The target is a PAAR domain-containing protein from Gammaproteobacteria.

Target sequence: MSYPVCLGDATSSGGRVVSCQLAGTHTINGKPPAVLGDKATCPLHSGEFAFIEGHPTRKLNGIPVVLHGHRLACGCQGVASHAMNVRVV

Starting nanobody, numbered sequentially along the chain: EVQLVESGGGVVQPGGSLRLSCAASGFSVSDANMYWYRQAAGIERELIASIIFTGNPSYVKSVKGRFTISRDNSENTMYLQMNSLRAEDTGLYYCAKDRRPAGVPGPPGEPMKFYWGQGTLVTVSS

All structures and binding outcomes here are computed predictions, not measurements.

## Design 1: position 112

What happens on changing the binder's methionine 112 to aspartate? The design ranks far lower, and the starting sequence remains the running best. Met112, in CDR3, rests against the target's Ile52, Arg71 and Gly75, while the variant has no reliable predicted pose. A short, charged side chain probably cannot replace that packing, even near an arginine.

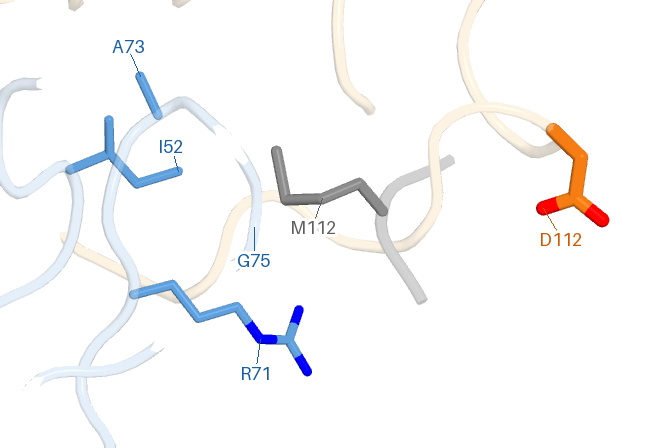
Methionine 112 to aspartate, overlaid on the earlier pose near target Ile52, Arg71 and Gly75, with the old side chain gray, the new one orange and target residues blue. Each close-up shows one of several predicted models, with close polar atoms joined by dashes; only those that persist from model to model count as bonds in the text.

## Design 2: positions 103 and 105

How does CDR3 respond to glycine 103 to leucine with proline 105 to histidine? The calculation disfavors the pair. Gly103 only grazes the target, whereas Pro105 lies against its Glu53 and His70. The variant cannot be placed with confidence. Larger side chains may distort the loop, but either change could be responsible.

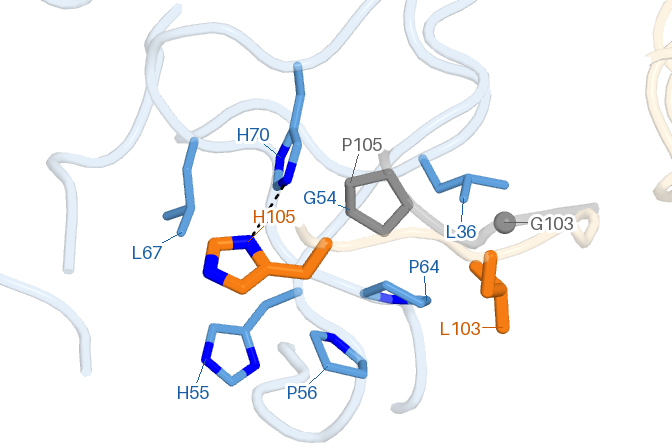
Glycine 103 to leucine and proline 105 to histidine, near target Leu36, Gly54 and His70.

## Design 3: position 56

What does asparagine 56 to histidine do in CDR2? The ranking hardly moves, and asparagine stays. A hydrogen bond to the backbone of target Gly37 gives way to packing against the same residue, and binder Met112 loses contact with target Ile52. That hydrogen bond appears replaceable.

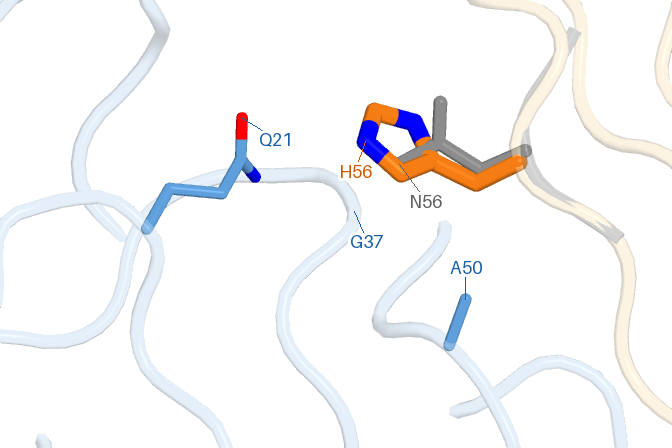
Asparagine 56 to histidine, near target Gln21, Gly37 and Ala50.

## Design 4: positions 52 and 106

What follows from isoleucine 52 to threonine in CDR2 with glycine 106 to alanine in CDR3? The pair is predicted to stabilize the complex, and this design becomes the running best.

The binder's isoleucine packs against target Ala50 and Ile52, which threonine only brushes. Ala106 keeps glycine's backbone hydrogen bond to target Glu53. Elsewhere, binder Asn56 loses its hydrogen bond to target Gly37, and binder Met112 its contact with target Ile52. These contacts do not explain the gain, and neither change can be credited alone.

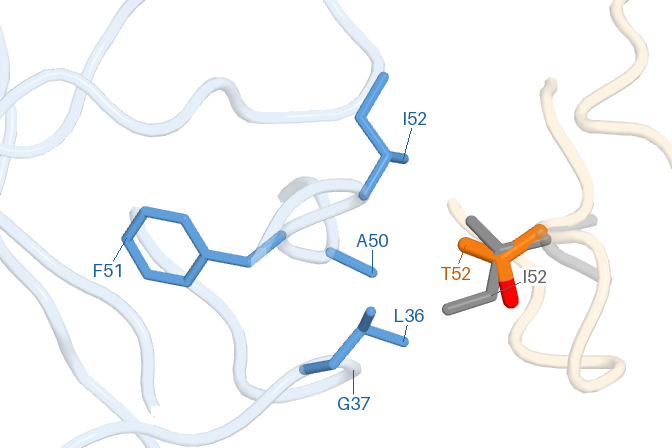
Isoleucine 52 to threonine, near target Ala50, Phe51 and Ile52.

## Design 5: positions 58 and 105

How does serine 58 to glycine fare alongside proline 105 to alanine? This design ranks lower and is set aside. Ser58, in CDR2, packs against target Phe49 and hydrogen-bonds to the backbone of target Ala50, and glycine does neither. Ala105 still meets target Glu53 but loses His70. The binder gains two links to target Glu48, a backbone hydrogen bond from Tyr59 and a salt bridge from Lys64, which apparently fail to compensate.

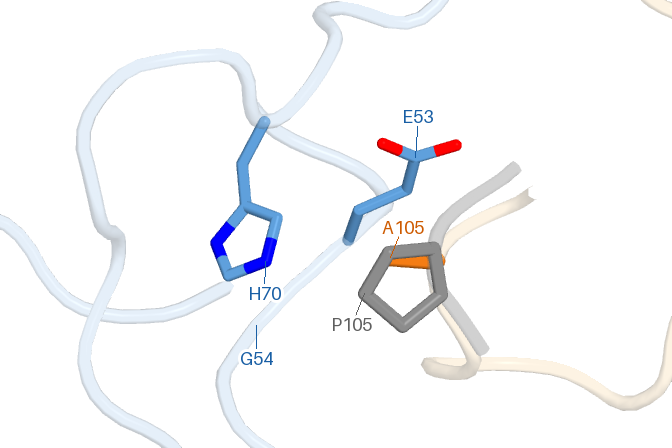
Proline 105 to alanine, near target Glu53, Gly54 and His70.

## Design 6: position 50

What is the effect of serine 50 to phenylalanine in CDR2? The calculation strongly disfavors it. The serine makes only glancing contact with target Phe49 and Ala73, and no dependable pose emerges with phenylalanine. Light contact need not mean spare room, and the ring probably crowds this spot.

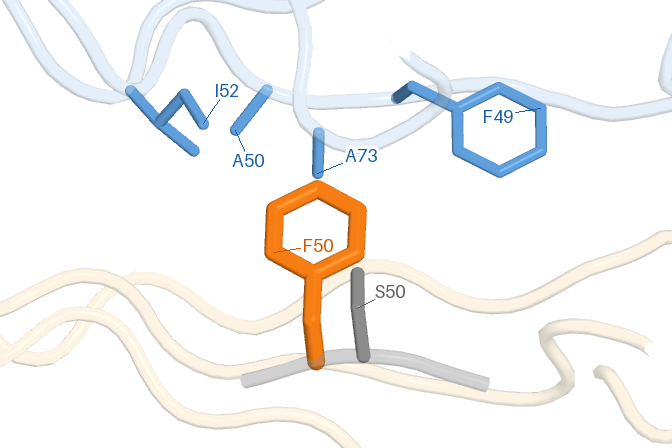
Serine 50 to phenylalanine, near target Phe49 and Ala73.

## Design 7: position 105

What about proline 105 to glycine on its own? The predicted effect is strongly negative, so proline stays. Packing against target Glu53 and His70 fades, and neighboring binder Ala106 loses its backbone hydrogen bond to Glu53, although binder Asn56 regains its bond to target Gly37. Proline's ring likely supplies both a contact surface and a stiffness that flexible glycine lacks.

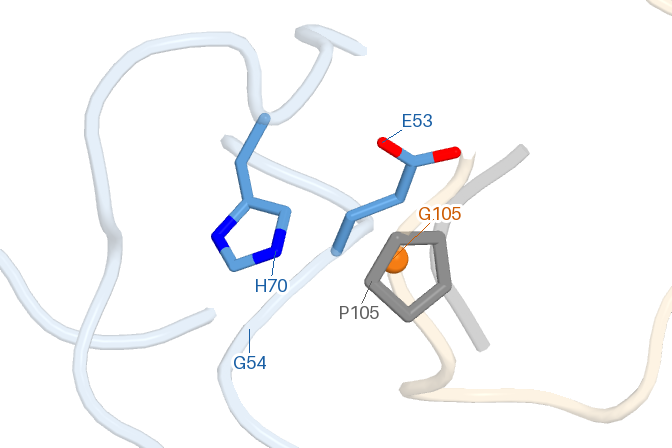
Proline 105 to glycine, near target Glu53, Gly54 and His70.

## Design 8: positions 58 and 98

Where does serine 58 to arginine with aspartate 98 to tyrosine rank? It falls far below the running best. Ser58 fits against target Phe49 and Ala50, while Asp98, in CDR3, scarcely reaches target Ile52. Arginine may be too long for serine's place, but with two changes and no trustworthy pose, the cause is uncertain.

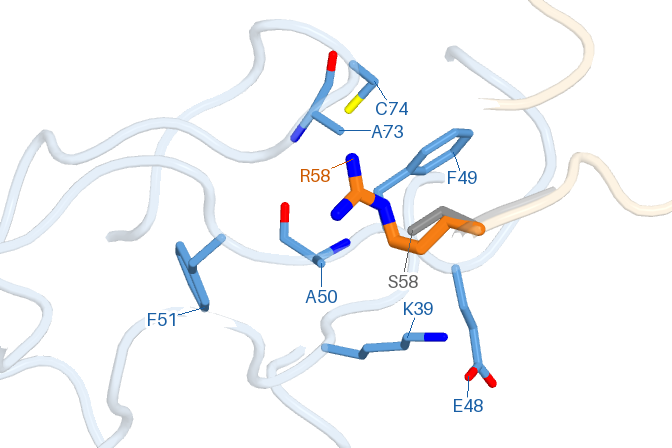
Serine 58 to arginine, overlaid on the earlier pose near target Glu48, Phe49 and Ala50.

## Design 9: position 56

Does asparagine 56 to aspartate alter the prediction? The effect is about neutral, and the change is not kept. Both residues lie against target Gly37, which suggests that this position tolerates a negative charge without profiting from it.

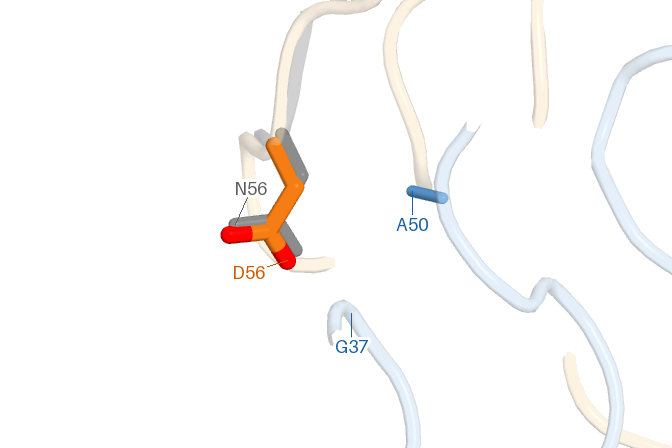
Asparagine 56 to aspartate, near target Gly37 and Ala50.

## Design 10: positions 52 and 53

What comes of threonine 52 to leucine with phenylalanine 53 to isoleucine? The design ranks about level with the running best, which stands. In CDR2, Leu52 packs against target Ala50, but Ile53 gives up phenylalanine's contact with target Leu36.

Elsewhere, binder Asn56 gains hydrogen bonds to target Gly37 and Lys39, and binder Leu47 reaches target Ala73. The binder's Ser58 loses its hold on target Phe49 and Ala50, and its Asn33 leaves target Ile52. Gains and losses may roughly cancel.

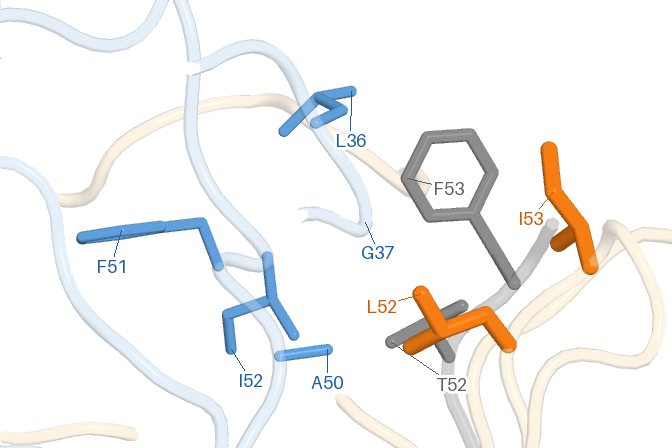
Threonine 52 to leucine and phenylalanine 53 to isoleucine, near target Leu36 and Ala50.

## Design 11: position 33

How does asparagine 33 to leucine play out in CDR1? It is predicted to destabilize the complex and is dropped. Either side chain packs against target Ile52, and binder Asn56 even recovers its hydrogen bond to target Gly37, so the contacts leave the decline unexplained. Facing a hydrophobic residue does not guarantee that a hydrophobic replacement helps.

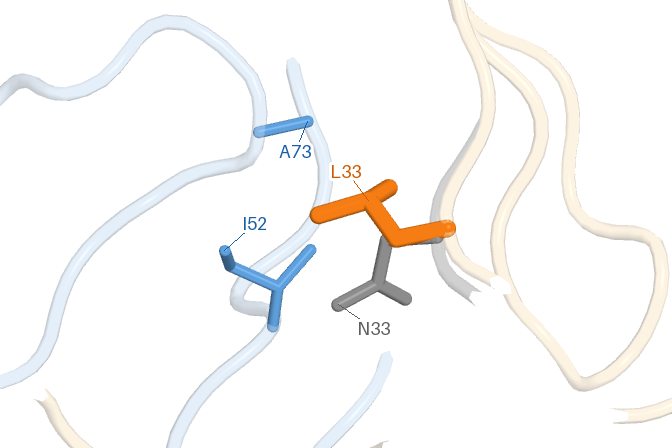
Asparagine 33 to leucine, near target Ile52 and Ala73.

## Design 12: position 111

What does proline 111 to glutamate do in CDR3? The design ranks higher and becomes the running best. Both residues only skim target Arg71. Elsewhere, binder Lys64 gains a salt bridge with target Glu48, and binder Met112 loses contact with target Gly75. Attraction between glutamate and the arginine may contribute, though no salt bridge between them is modelled.

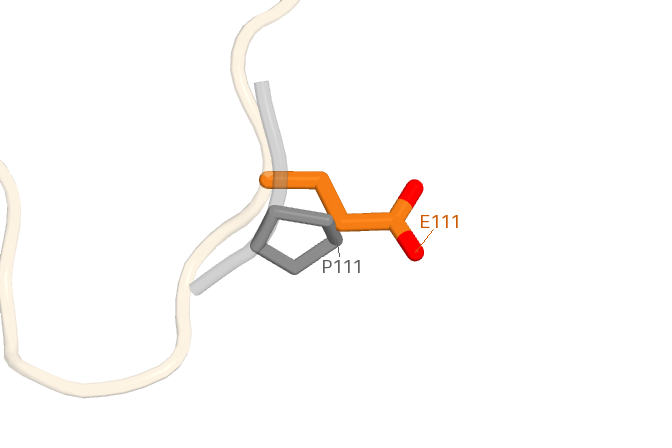
Proline 111 to glutamate, with no target residue close enough to draw.

## Design 13: position 54

And threonine 54 to leucine, in CDR2? The calculation strongly favors it, and it is carried into the running best. Both side chains contact target Leu36, and with leucine present, binder Thr52 packs there too. The larger, nonpolar side chain plausibly covers Leu36 more fully, forming a hydrophobic cluster with binder Phe53.

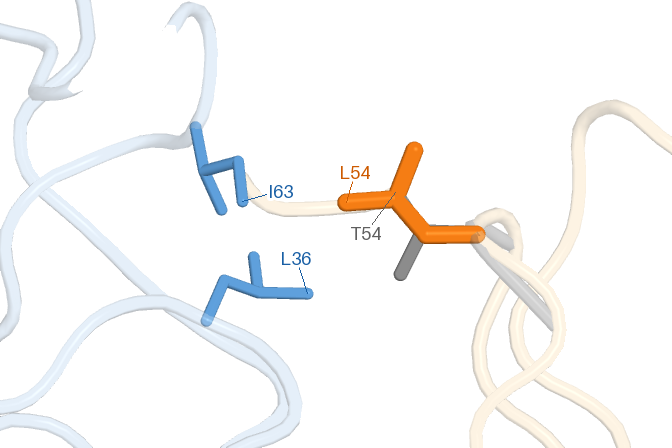
Threonine 54 to leucine, near target Leu36 and Ile63.

## Design 14: position 35

What happens with tyrosine 35 to phenylalanine in CDR1? The ranking is essentially unchanged, and tyrosine is retained. Either ring sits against target Ala73, so the hydroxyl seems dispensable. Binder Met112 picks up packing against target Arg71 and Gly75 without evident benefit.

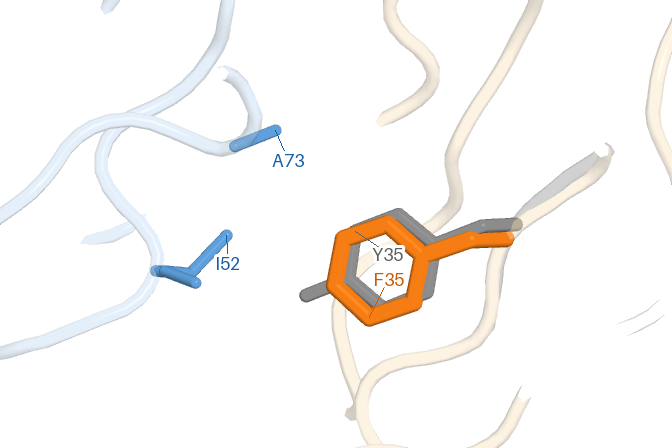
Tyrosine 35 to phenylalanine, near target Ile52 and Ala73.

## Design 15: positions 54 and 57

How does CDR2 take leucine 54 to alanine with proline 57 to isoleucine? The pair is predicted to destabilize the complex greatly, and neither is kept. Ile57 preserves proline's backbone hydrogen bond to target Lys39, but Ala54 falls short of target Leu36, which binder Thr52 also leaves.

The binder further loses its Lys64 salt bridge and Asn33 packing, while its Leu47 and Met112 gain contacts. Uncovering Leu36 is a likely cause, in line with design 13, though removing the proline may also matter.

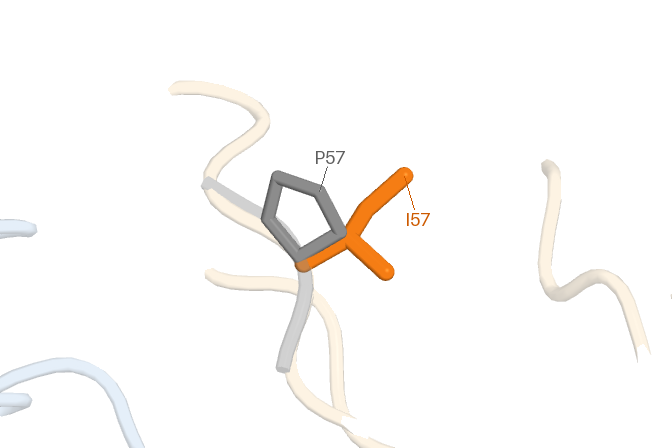
Proline 57 to isoleucine, with no target residue close enough to draw.

## Design 16: positions 53 and 58

What results from phenylalanine 53 to leucine with serine 58 to arginine? The design ranks far lower and is discarded. In the running best, Phe53 covers target Leu36 and Ser58 engages target Phe49 and Ala50, but the variant's placement is uncertain. Both designs containing Arg58 fare badly, which casts suspicion on it, although neither isolates it.

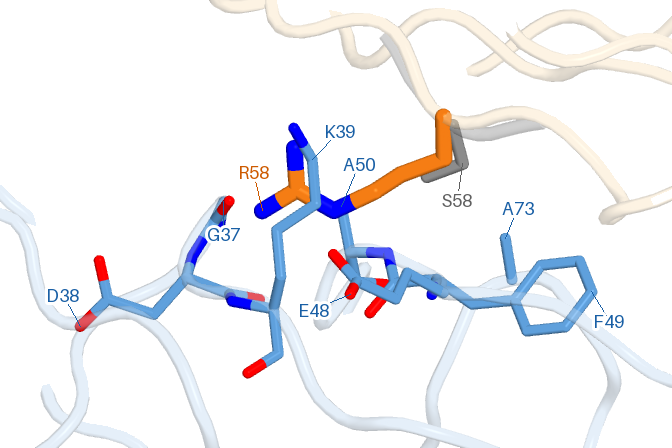
Serine 58 to arginine, overlaid on the earlier pose near target Lys39, Phe49 and Ala50.

## What the predictions favor

The best overall is design 13, which ranks far above the start. It carries isoleucine 52 to threonine, threonine 54 to leucine, glycine 106 to alanine and proline 111 to glutamate.

Final sequence: EVQLVESGGGVVQPGGSLRLSCAASGFSVSDANMYWYRQAAGIERELIASITFLGNPSYVKSVKGRFTISRDNSENTMYLQMNSLRAEDTGLYYCAKDRRPAGVPAPPGEEMKFYWGQGTLVTVSS

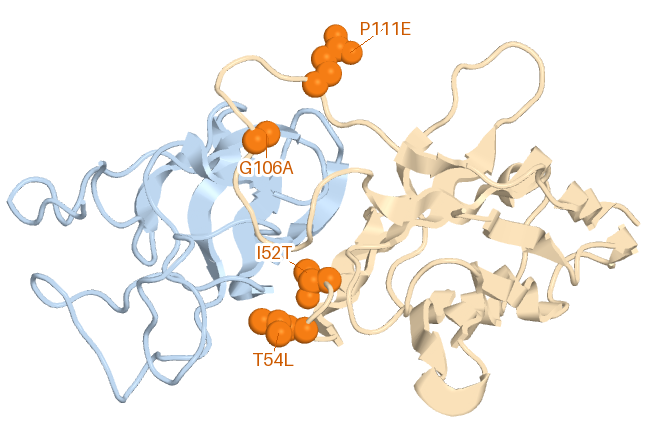
The final complex, with the target pale blue, the binder pale orange and side chains that differ from the start as orange spheres.

The predictions favor hydrophobic cover for target Leu36, with leucine at binder position 54 beside Thr52 and Phe53. Around target Phe49, the modelled interface uses the binder's nonpolar Leu47 and Val60 and its small, polar Ser58. Backbone hydrogen bonds from binder positions 57, 59 and 61 line this region, and binder Lys64 pairs with target Glu48.

In CDR3, the calculation prefers proline at 105 against target Glu53 and His70, glutamate at 111, and methionine over aspartate at 112. In CDR1, it prefers asparagine to leucine at 33 and accepts either tyrosine or phenylalanine at 35. Binder position 56 tolerates asparagine, histidine or aspartate.

The clearest things to avoid in the binder are phenylalanine at 50, glycine at 105 and aspartate at 112. Arginine at 58 and alanine at 54 also look unfavorable, on the less certain evidence of paired changes.